Cytidine deaminase, here from a bacterium of the Terrabacteria group, converts cytidine to uridine. The site addressed by the binder combines an alanine-rich helix near the enzyme's N terminus with a neighbouring strand that offers hydrophobic side chains and backbone hydrogen-bonding groups.

Target sequence: MNGFEQLLAAARAAVAPRQLSETAACGTVGAAIETAGGDVFVGICVDTASSMGFCAEHSAAAAMLTAGQSEIMRIVAVDRHGAVLPPCGRCREFIIQLNAANADTLVMLDSDRSIPLRELLPFR

Starting design, an 85-residue minibinder: DMARKLEELMELVMSYPTDIDKKEVARRLEEILKEVDKEDVSENSRAQLKMLISNVIDSLKNGEYPFTKEDIYAIAQVLLRILNQ

Computed backbone of the complex, before any changes:
């Protein structure tokens, strides 16, 4: 296993879909970050009318930043069925802006593959 | 303490030959959840521990995700990491 077993378990455990209001829901996607220091942070997505929500990766990163860390070793997100979801383009750009070392962040694409974040970005 | 109970959970799940006993695992997680407020951890770590443990308990009782013993073992390992960070 490519070192994602614990993060995958954390991301899957974070998934808990729930309605917040008529126009907002959360928890259909879960994410987990392992920092360069070996710490783990989790997050869930928020979906709203008028697209004011954010991805689970943003939530996990916010927890990491609140704890004073910004360098990410590994990141994974999963849907409500536990299937790996690669990060969207906004999440890729967001993560790399937090710390230049995050070009090397390992991103899980599916249950069998991970690659460095820099390989998912357009021409840089 | 919470670390000891997590280690006992890991031993328990690996003792099952195939499928876990969902009711017993959930019961053990409920006991672990009660210990979280007693631990010397950051508020962010405390919130993460409570959320993850509660979600797994709910899934074991009512959810569609088919947790294996390997899944619960990995979850216990990550809970120990969060507890110690």
């Amino acid at each position: 296993m490519n070192g994602f077993e614990q993060l995958l378990a954390a991301a899957r455990a974070a998934v808990a879909p729930r309605q917040l209001s008529e126009t907002a829901a959360c928890g259909t996607v879960g994410a987990a970050i392992e920092t360069a220091g070996g710490d783990v942070f989790v997050g869930i997505c928020v979906d709203t009318a008028s697209s004011m929500g954010f991805c689970a990766e943003h939530s996990a990163a916010a927890a990491m930043l609140t704890a004073g860390q910004s360098e990410i070793m590994r990141i994974v997100a999963v849907d409500r069925h536990g299937a790996v979801l690669p990060p969207c383009g906004r999440c890729r750009e967001f993560i790399i802006q937090l710390n230049a070392a995050n070009a090397d962040t390992l991103v899980m694409l599916d249950s069998d593959r991970s690659i460095p974040l820099r390989e998912l970005l357009p021409f840089r | 303490d919470m670390a000891r109970k997590l280690e006992e959970l890991m031993e328990l799940v690996m003792s099952y030959p195939t499928d876990i006993d969902k009711k017993e695992v959930a019961r053990r997680l409920e006991e672990i959840l009660k210990e979280v407020d007693k631990e010397d951890v950051s508020e962010n770590s405390r919130a993460q521990l409570k959320m993850l443990i509660s979600n797994v308990i709910d899934s074991l009782k009512n959810g569609e995700y088919p947790f294996t013993k390997e899944d619960i073992y990995a979850i216990a390992q990550v809970l120990l990491r969060i507890l110690n960070q």

All structures and outcomes below are computed predictions, and none has been checked by experiment. The binder engages mainly through helices 3 and 4, and mutations always refer to its residues. Each mutant is built from and compared with the current lead, initially the starting design.

## Mutant 1: positions 77 and 78

The predicted consequence of Gln77 to Lys with Val78 to His is greatly weakened binding. In the lead, these helix 4 residues touch target Gln6 and target Ala10 and Val40, respectively. The mutant cannot be placed reliably, perhaps because histidine is too bulky and polar for the valine's hydrophobic niche.

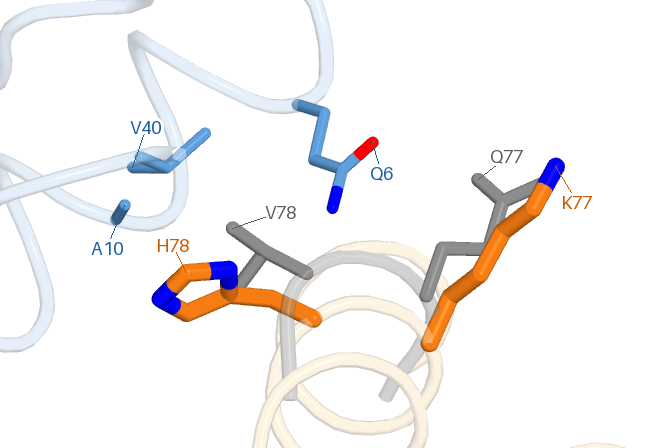
Val78 to His and Gln77 to Lys (old side chains gray, new orange) with target Gln6, Ala10 and Val40 (blue). Here and below, any dashes link polar atoms that lie close in one sampled model; the text counts only contacts that most of the models share.

## Mutant 2: positions 44 and 52

After Asn44 to Leu and Leu52 to Ala, both in helix 3, modelled binding moves downward. Leu44 gains packing against target Phe41 and Ala63. However, Leu52 covers target Ala13, Ala14 and Val42, whereas alanine only grazes Ala13, a loss that probably outweighs the gain.

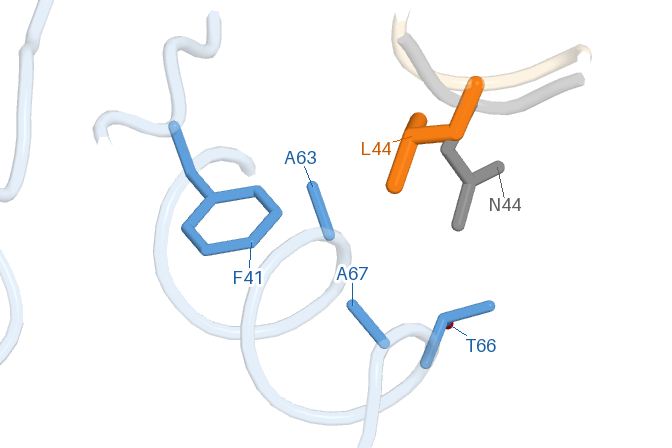
Asn44 to Leu with target Phe41, Ala63, Thr66 and Ala67.

## Mutant 3: positions 77 and 78

With Gln77 to Thr and Val78 to Ser, predicted binding trails the current lead's by far. Thr77 still touches target Gln6. Ser78 hydrogen-bonds to that residue's backbone but gives up target Ala10 and Val40, suggesting that a polar contact poorly replaces hydrophobic packing here.

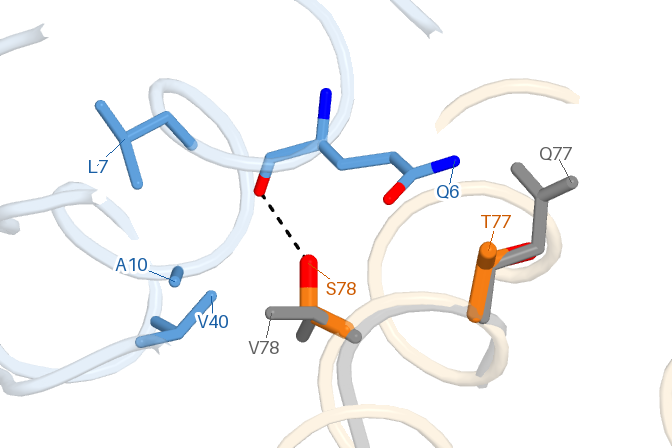
Val78 to Ser and Gln77 to Thr with target Gln6, Ala10 and Val40.

## Mutant 4: positions 48 and 81

Gln48 to Trp with Arg81 to Asp makes for a much worse predicted binder, with no dependable pose. In the lead, Gln48 of helix 3 hydrogen-bonds to the target's Val42 backbone. Arg81 of helix 4 forms a salt bridge with target Glu34 and hydrogen-bonds to target Gln6 and the Gly38 backbone. Neither replacement is likely to reproduce these bonds.

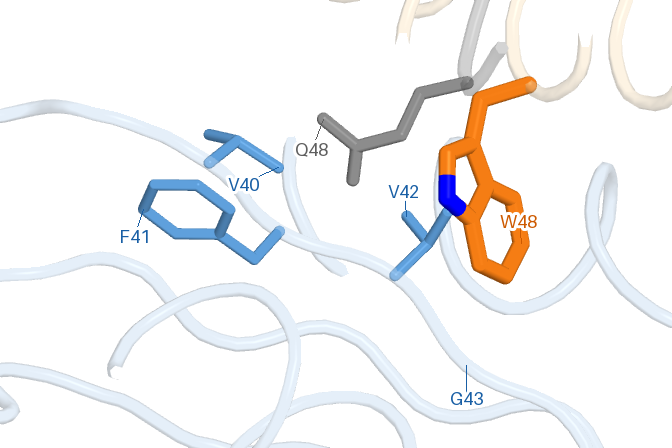
Gln48 to Trp with target Val40, Phe41 and Val42.

## Mutant 5: positions 52 and 75

Leu52 to Gln with Ile75 to Met results in weaker computed binding. Gln52 keeps target Ala13 but loses Ala14 and Val42, while Met75 in helix 4 retains little of isoleucine's contact with target Ala9. New contacts elsewhere, including a salt bridge from binder Glu64 to target Arg80, apparently cannot offset the looser packing.

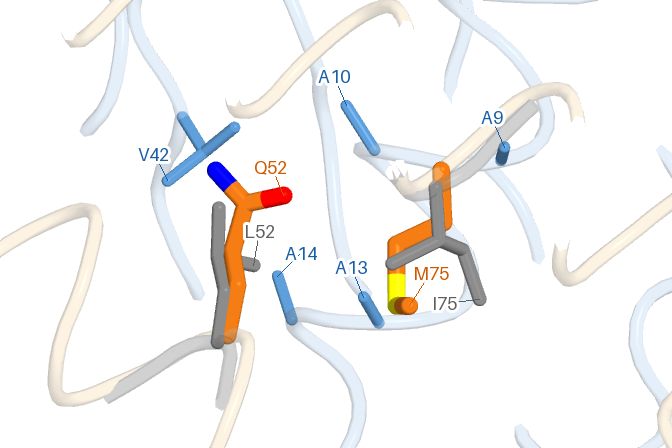
Leu52 to Gln and Ile75 to Met with target Ala9, Ala13, Ala14 and Val42.

## Mutant 6: positions 52 and 81

Per the model, binding after Leu52 to Ala and Arg81 to Glu falls steeply, and no convincing complex forms. Plausibly, alanine leaves target Ala14 and Val42 uncovered while glutamate repels target Glu34, the arginine's former partner.

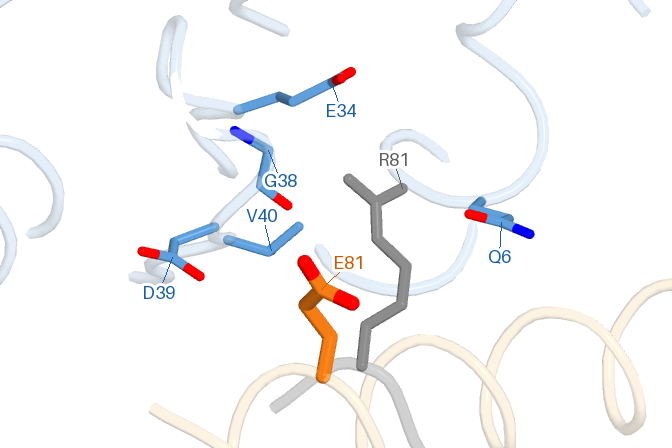
Arg81 to Glu with target Gln6, Glu34, Gly38 and Asp39.

## Mutant 7: positions 44 and 52

The mutant carrying Asn44 to Ala and Leu52 to Val lags far behind the current lead in predicted binding. Position 44 loses its marginal contacts, and Val52 scarcely reaches target Ala13. Binder Val78 and Ile82 also leave target Val40. Hydrophobicity at position 52 may be insufficient without leucine's reach.

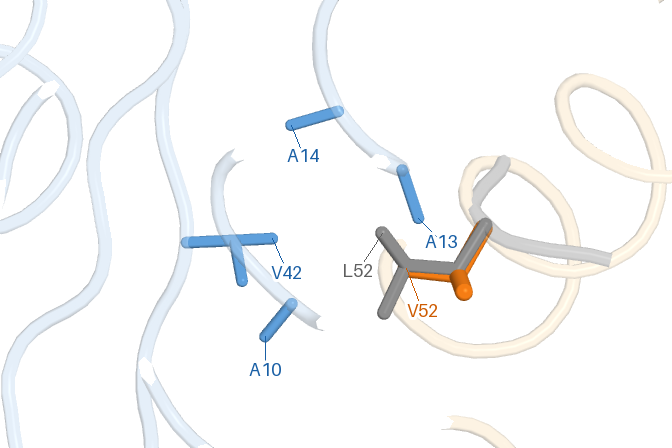
Leu52 to Val with target Ala13, Ala14 and Val42.

## Mutant 8: positions 52 and 65

Leu52 to Trp with Tyr65 to Trp is expected to make a far poorer binder. The lead's Tyr65, in a loop, hydrogen-bonds to target Arg12 and touches target His81. Tryptophan could disturb these contacts or overfill the leucine's space, but the pose is too uncertain to tell.

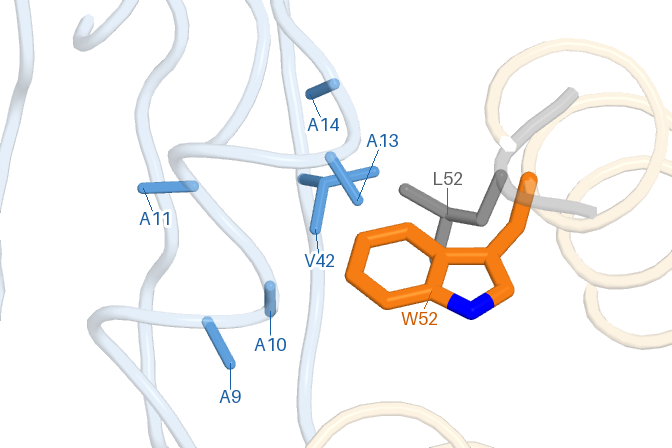
Leu52 to Trp with target Ala10, Ala13, Ala14 and Val42.

## Mutant 9: positions 74 and 77

The computed consequence of Ala74 to Phe and Gln77 to Lys is strengthened binding. In helix 4, Ala74 only skims target Glu5, Gln6 and Ala9, whereas phenylalanine rests against Glu5. Lys77 preserves the contact with target Gln6. The added aromatic surface may explain the gain, although neither mutation is isolated. Both are carried forward in the new lead.

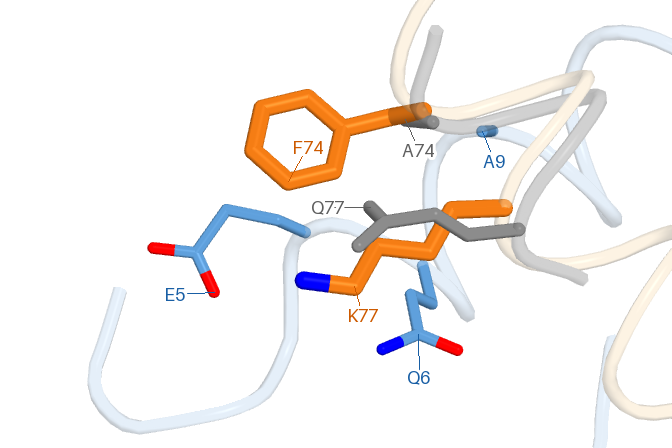
Ala74 to Phe and Gln77 to Lys with target Glu5, Gln6 and Ala9.

## Mutant 10: positions 44 and 51

After Asn44 to Gln and Met51 to Phe, modelled binding moves upward. Longer by one methylene, Gln44 turns a glancing contact into a hydrogen bond with the target's Ala63 backbone. Phe51, also in helix 3, keeps methionine's contact with target Ala14 and adds target Ile44. Either could contribute, and this mutant becomes the current lead.

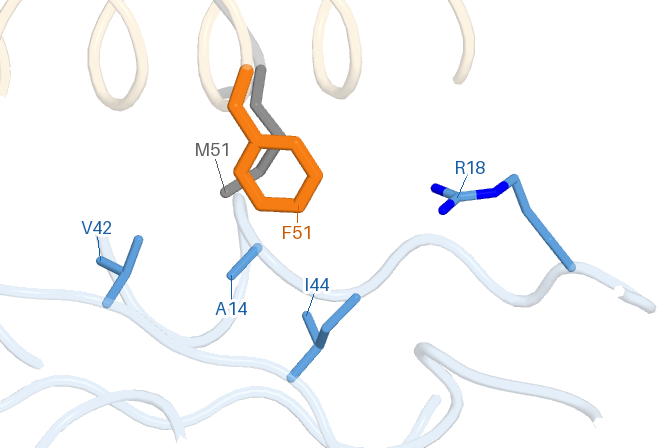
Met51 to Phe with target Ala14, Val42 and Ile44.

## Mutant 11: positions 48 and 55

With Gln48 to Lys and Asn55 to Val, predicted binding falls far short of the current lead's, and no reliable pose emerges. In the lead, these helix 3 amides hydrogen-bond to the target backbone, Gln48 at Val40 and Val42, and Asn55 at Ala13 and Ala14. An amide both donates and accepts, whereas lysine only donates and valine does neither, which may explain the loss.

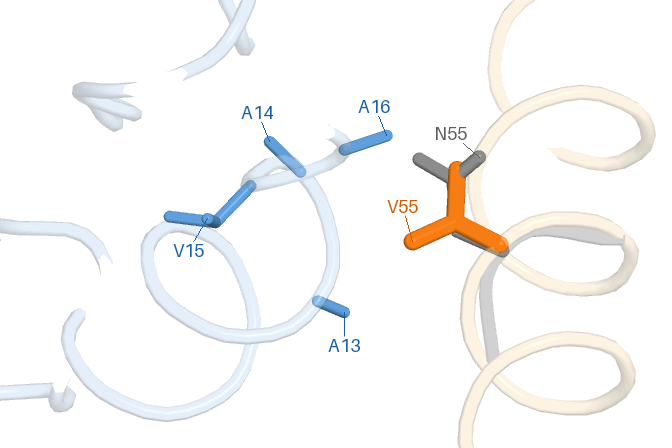
Asn55 to Val, laid onto the earlier design's pose, with target Ala13 and Ala14.

## Mutant 12: positions 78 and 81

Val78 to Trp with Arg81 to Thr yields a much worse binder in the model. Trp78 adds target Val42 to valine's contacts, but Thr81 keeps none of arginine's network. The binder shifts, losing hydrogen bonds from Gln44 and Gln48, perhaps displaced by the large ring or loosened by the missing salt bridge.

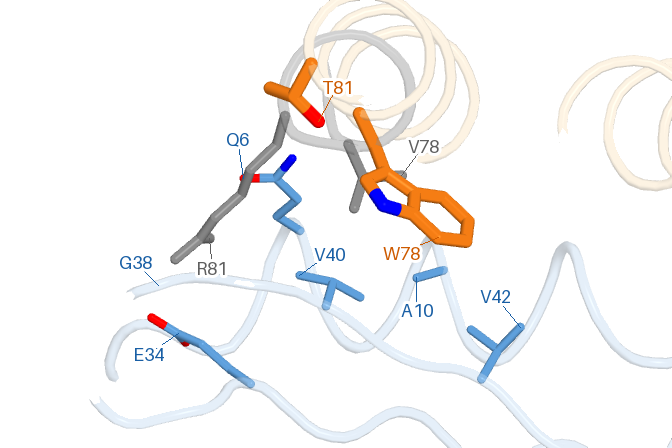
Val78 to Trp and Arg81 to Thr with target Gln6, Glu34, Val40 and Val42.

## Mutant 13: positions 70 and 71

The predicted result of Glu70 to Asp and Asp71 to Glu, in helix 4, is essentially preserved binding. Neither residue at position 70 engages the target steadily. Glu71 forms a salt bridge with target Arg12, which aspartate hardly reaches, while binder Ile82 loses target Val40. The changes may cancel, or the bridge may add little.

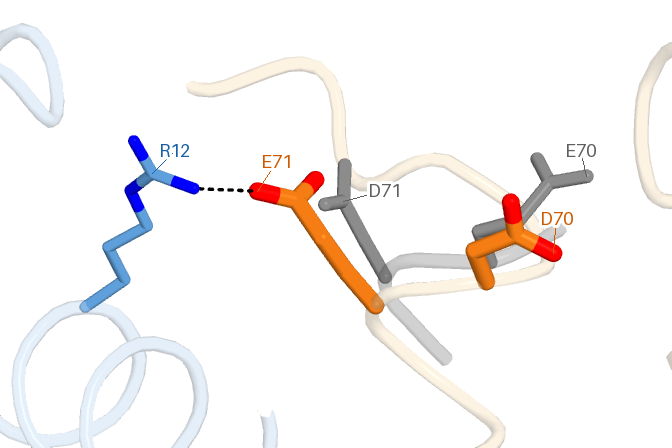
Asp71 to Glu and Glu70 to Asp with target Arg12.

## Mutant 14: positions 48 and 85

Following Gln48 to Trp and Gln85 to Asn, computed binding drops sharply. Trp48 lies against target Val42 and Ala63 without glutamine's backbone bonds. The C-terminal Gln85 touches target Asp39 and bonds to the Val40 backbone, whereas the shorter asparagine merely brushes Asp39. Losing both attachments to the target strand is a likely cause.

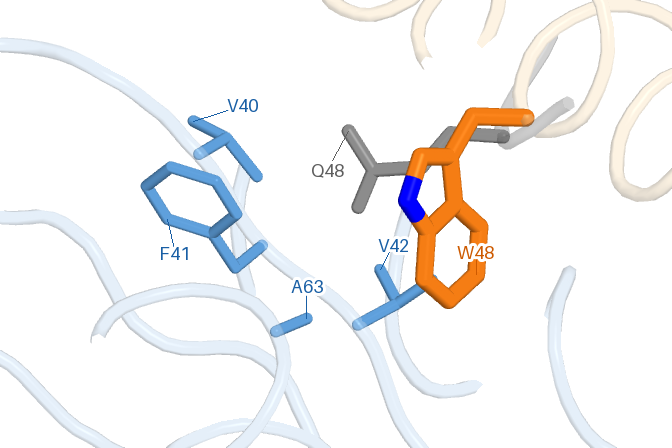
Gln48 to Trp with target Val40, Phe41, Val42 and Ala63.

## Mutant 15: positions 52 and 77

With Leu52 to Glu and Lys77 to Gln, expected binding lies far below the current lead's. Gln77 adds a hydrogen bond to target Gln6, but Glu52 loses target Ala14, and binder Gln48 loses its bond to target Val42. Placing a carboxylate against the target's nonpolar Ala13 and Val42 probably carries a desolvation cost.

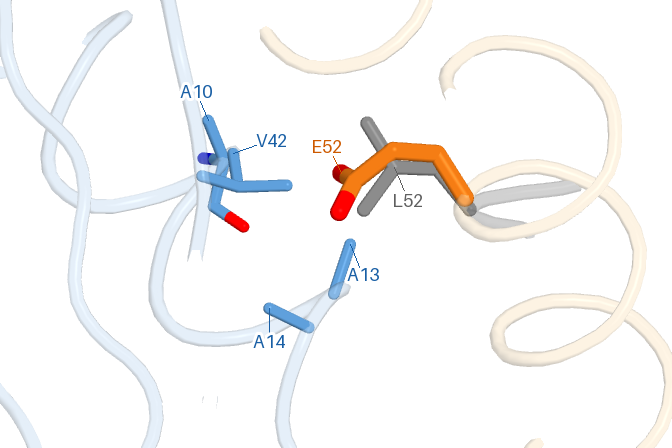
Leu52 to Glu with target Ala13, Ala14 and Val42.

## Mutant 16: positions 71 and 85

Asp71 to Gln with Gln85 to Ile leaves predicted binding roughly unchanged. Position 71 exchanges a faint contact with target Arg12 for one with Ala9. Ile85 still touches target Asp39 but lacks the bond to the Val40 backbone, suggesting that this terminal hydrogen bond is dispensable.

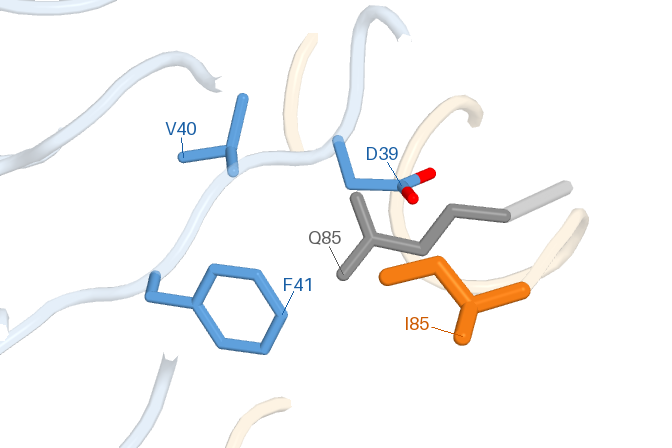
Gln85 to Ile with target Asp39, Val40 and Phe41.

## Mutant 17: positions 74 and 75

The modelled consequence of Phe74 to Tyr and Ile75 to Asp is severely weakened binding, without a trustworthy pose. The original residues meet target Glu5 and Ala9, respectively. Tyrosine adds only a hydroxyl, whereas aspartate would set a charge beside a methyl group, a plausible though unisolated cause.

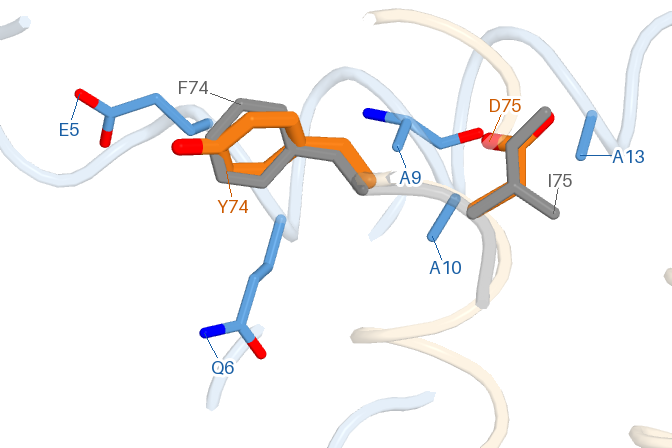
Phe74 to Tyr and Ile75 to Asp, laid onto the earlier design's pose, with target Glu5 and Ala9.

## Mutant 18: positions 77 and 82

Per the model, binding after Lys77 to Glu and Ile82 to Arg declines. Glu77 gains a hydrogen bond to target Gln6, and Arg82 in helix 4 replaces packing against target Val40 with a bond to its backbone. Binder Gln48 loses its own bond there, so arginine may be competing with it.

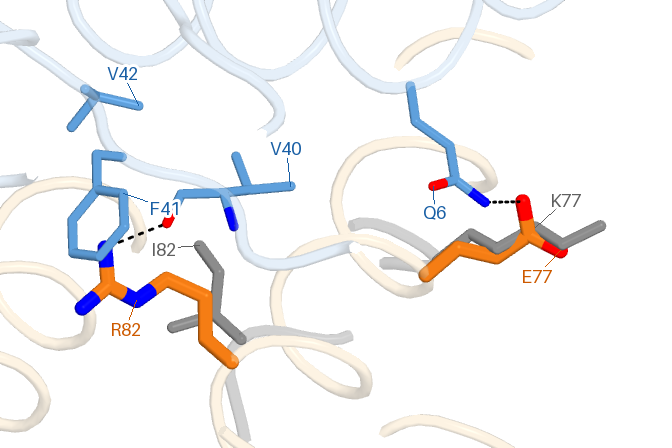
Ile82 to Arg and Lys77 to Glu with target Gln6, Val40 and Phe41.

## Mutant 19: positions 51 and 81

With Phe51 to Trp and Arg81 to Glu, computed binding trails the current lead's by a wide margin. Trp51 keeps target Ile44 and trades Ala14 for Ala16. Glu81 forfeits arginine's salt bridge and hydrogen bonds and sits near target Asp39, where repulsion probably adds to the cost.

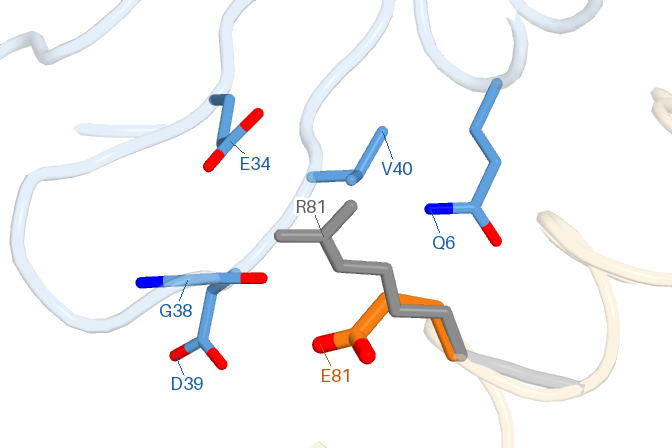
Arg81 to Glu with target Gln6, Glu34, Gly38 and Asp39.

## The resulting design

The best design overall is mutant 10, which combines Asn44 to Gln, Met51 to Phe, Ala74 to Phe and Gln77 to Lys. Its interface is modelled with confidence, and it is predicted to bind better than the starting design.

Final sequence: DMARKLEELMELVMSYPTDIDKKEVARRLEEILKEVDKEDVSEQSRAQLKFLISNVIDSLKNGEYPFTKEDIYFIAKVLLRILNQ

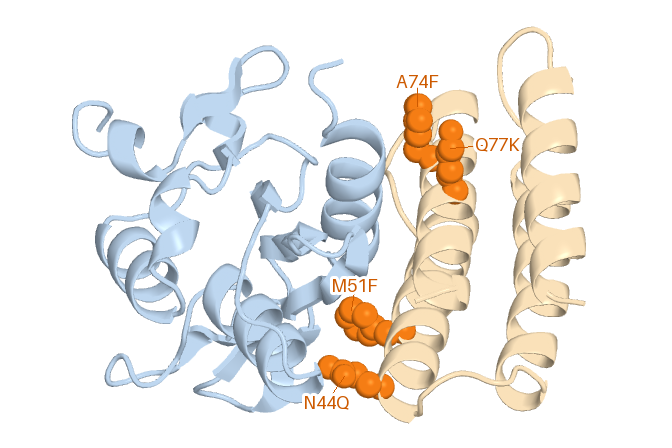
The final complex, with the target pale blue, the binder pale orange and side chains that differ from the start as orange spheres.

## What the target asks of a binder

Because the mutations come in pairs, preferences at single positions are inferred. The predictions favor a closely fitted aliphatic centre: Leu52 against target Ala13, Ala14 and Val42, Ile75 against target Ala9, and Val78 and Ile82 against target Val40. Around it they favor amides at positions 48 and 55 to bond with the target backbone, and arginine at 81 to pair with target Glu34.

Predicted gains come at the margins, from Phe51 together with Gln44 and from Phe74 together with Lys77, while binder positions 70, 71 and 85 tolerate the substitutions tried. The predictions disfavor smaller, much bulkier or polar residues in the centre, loss of the amide at 48, and acids at 81. New contacts elsewhere do not appear to compensate for disturbing these positions.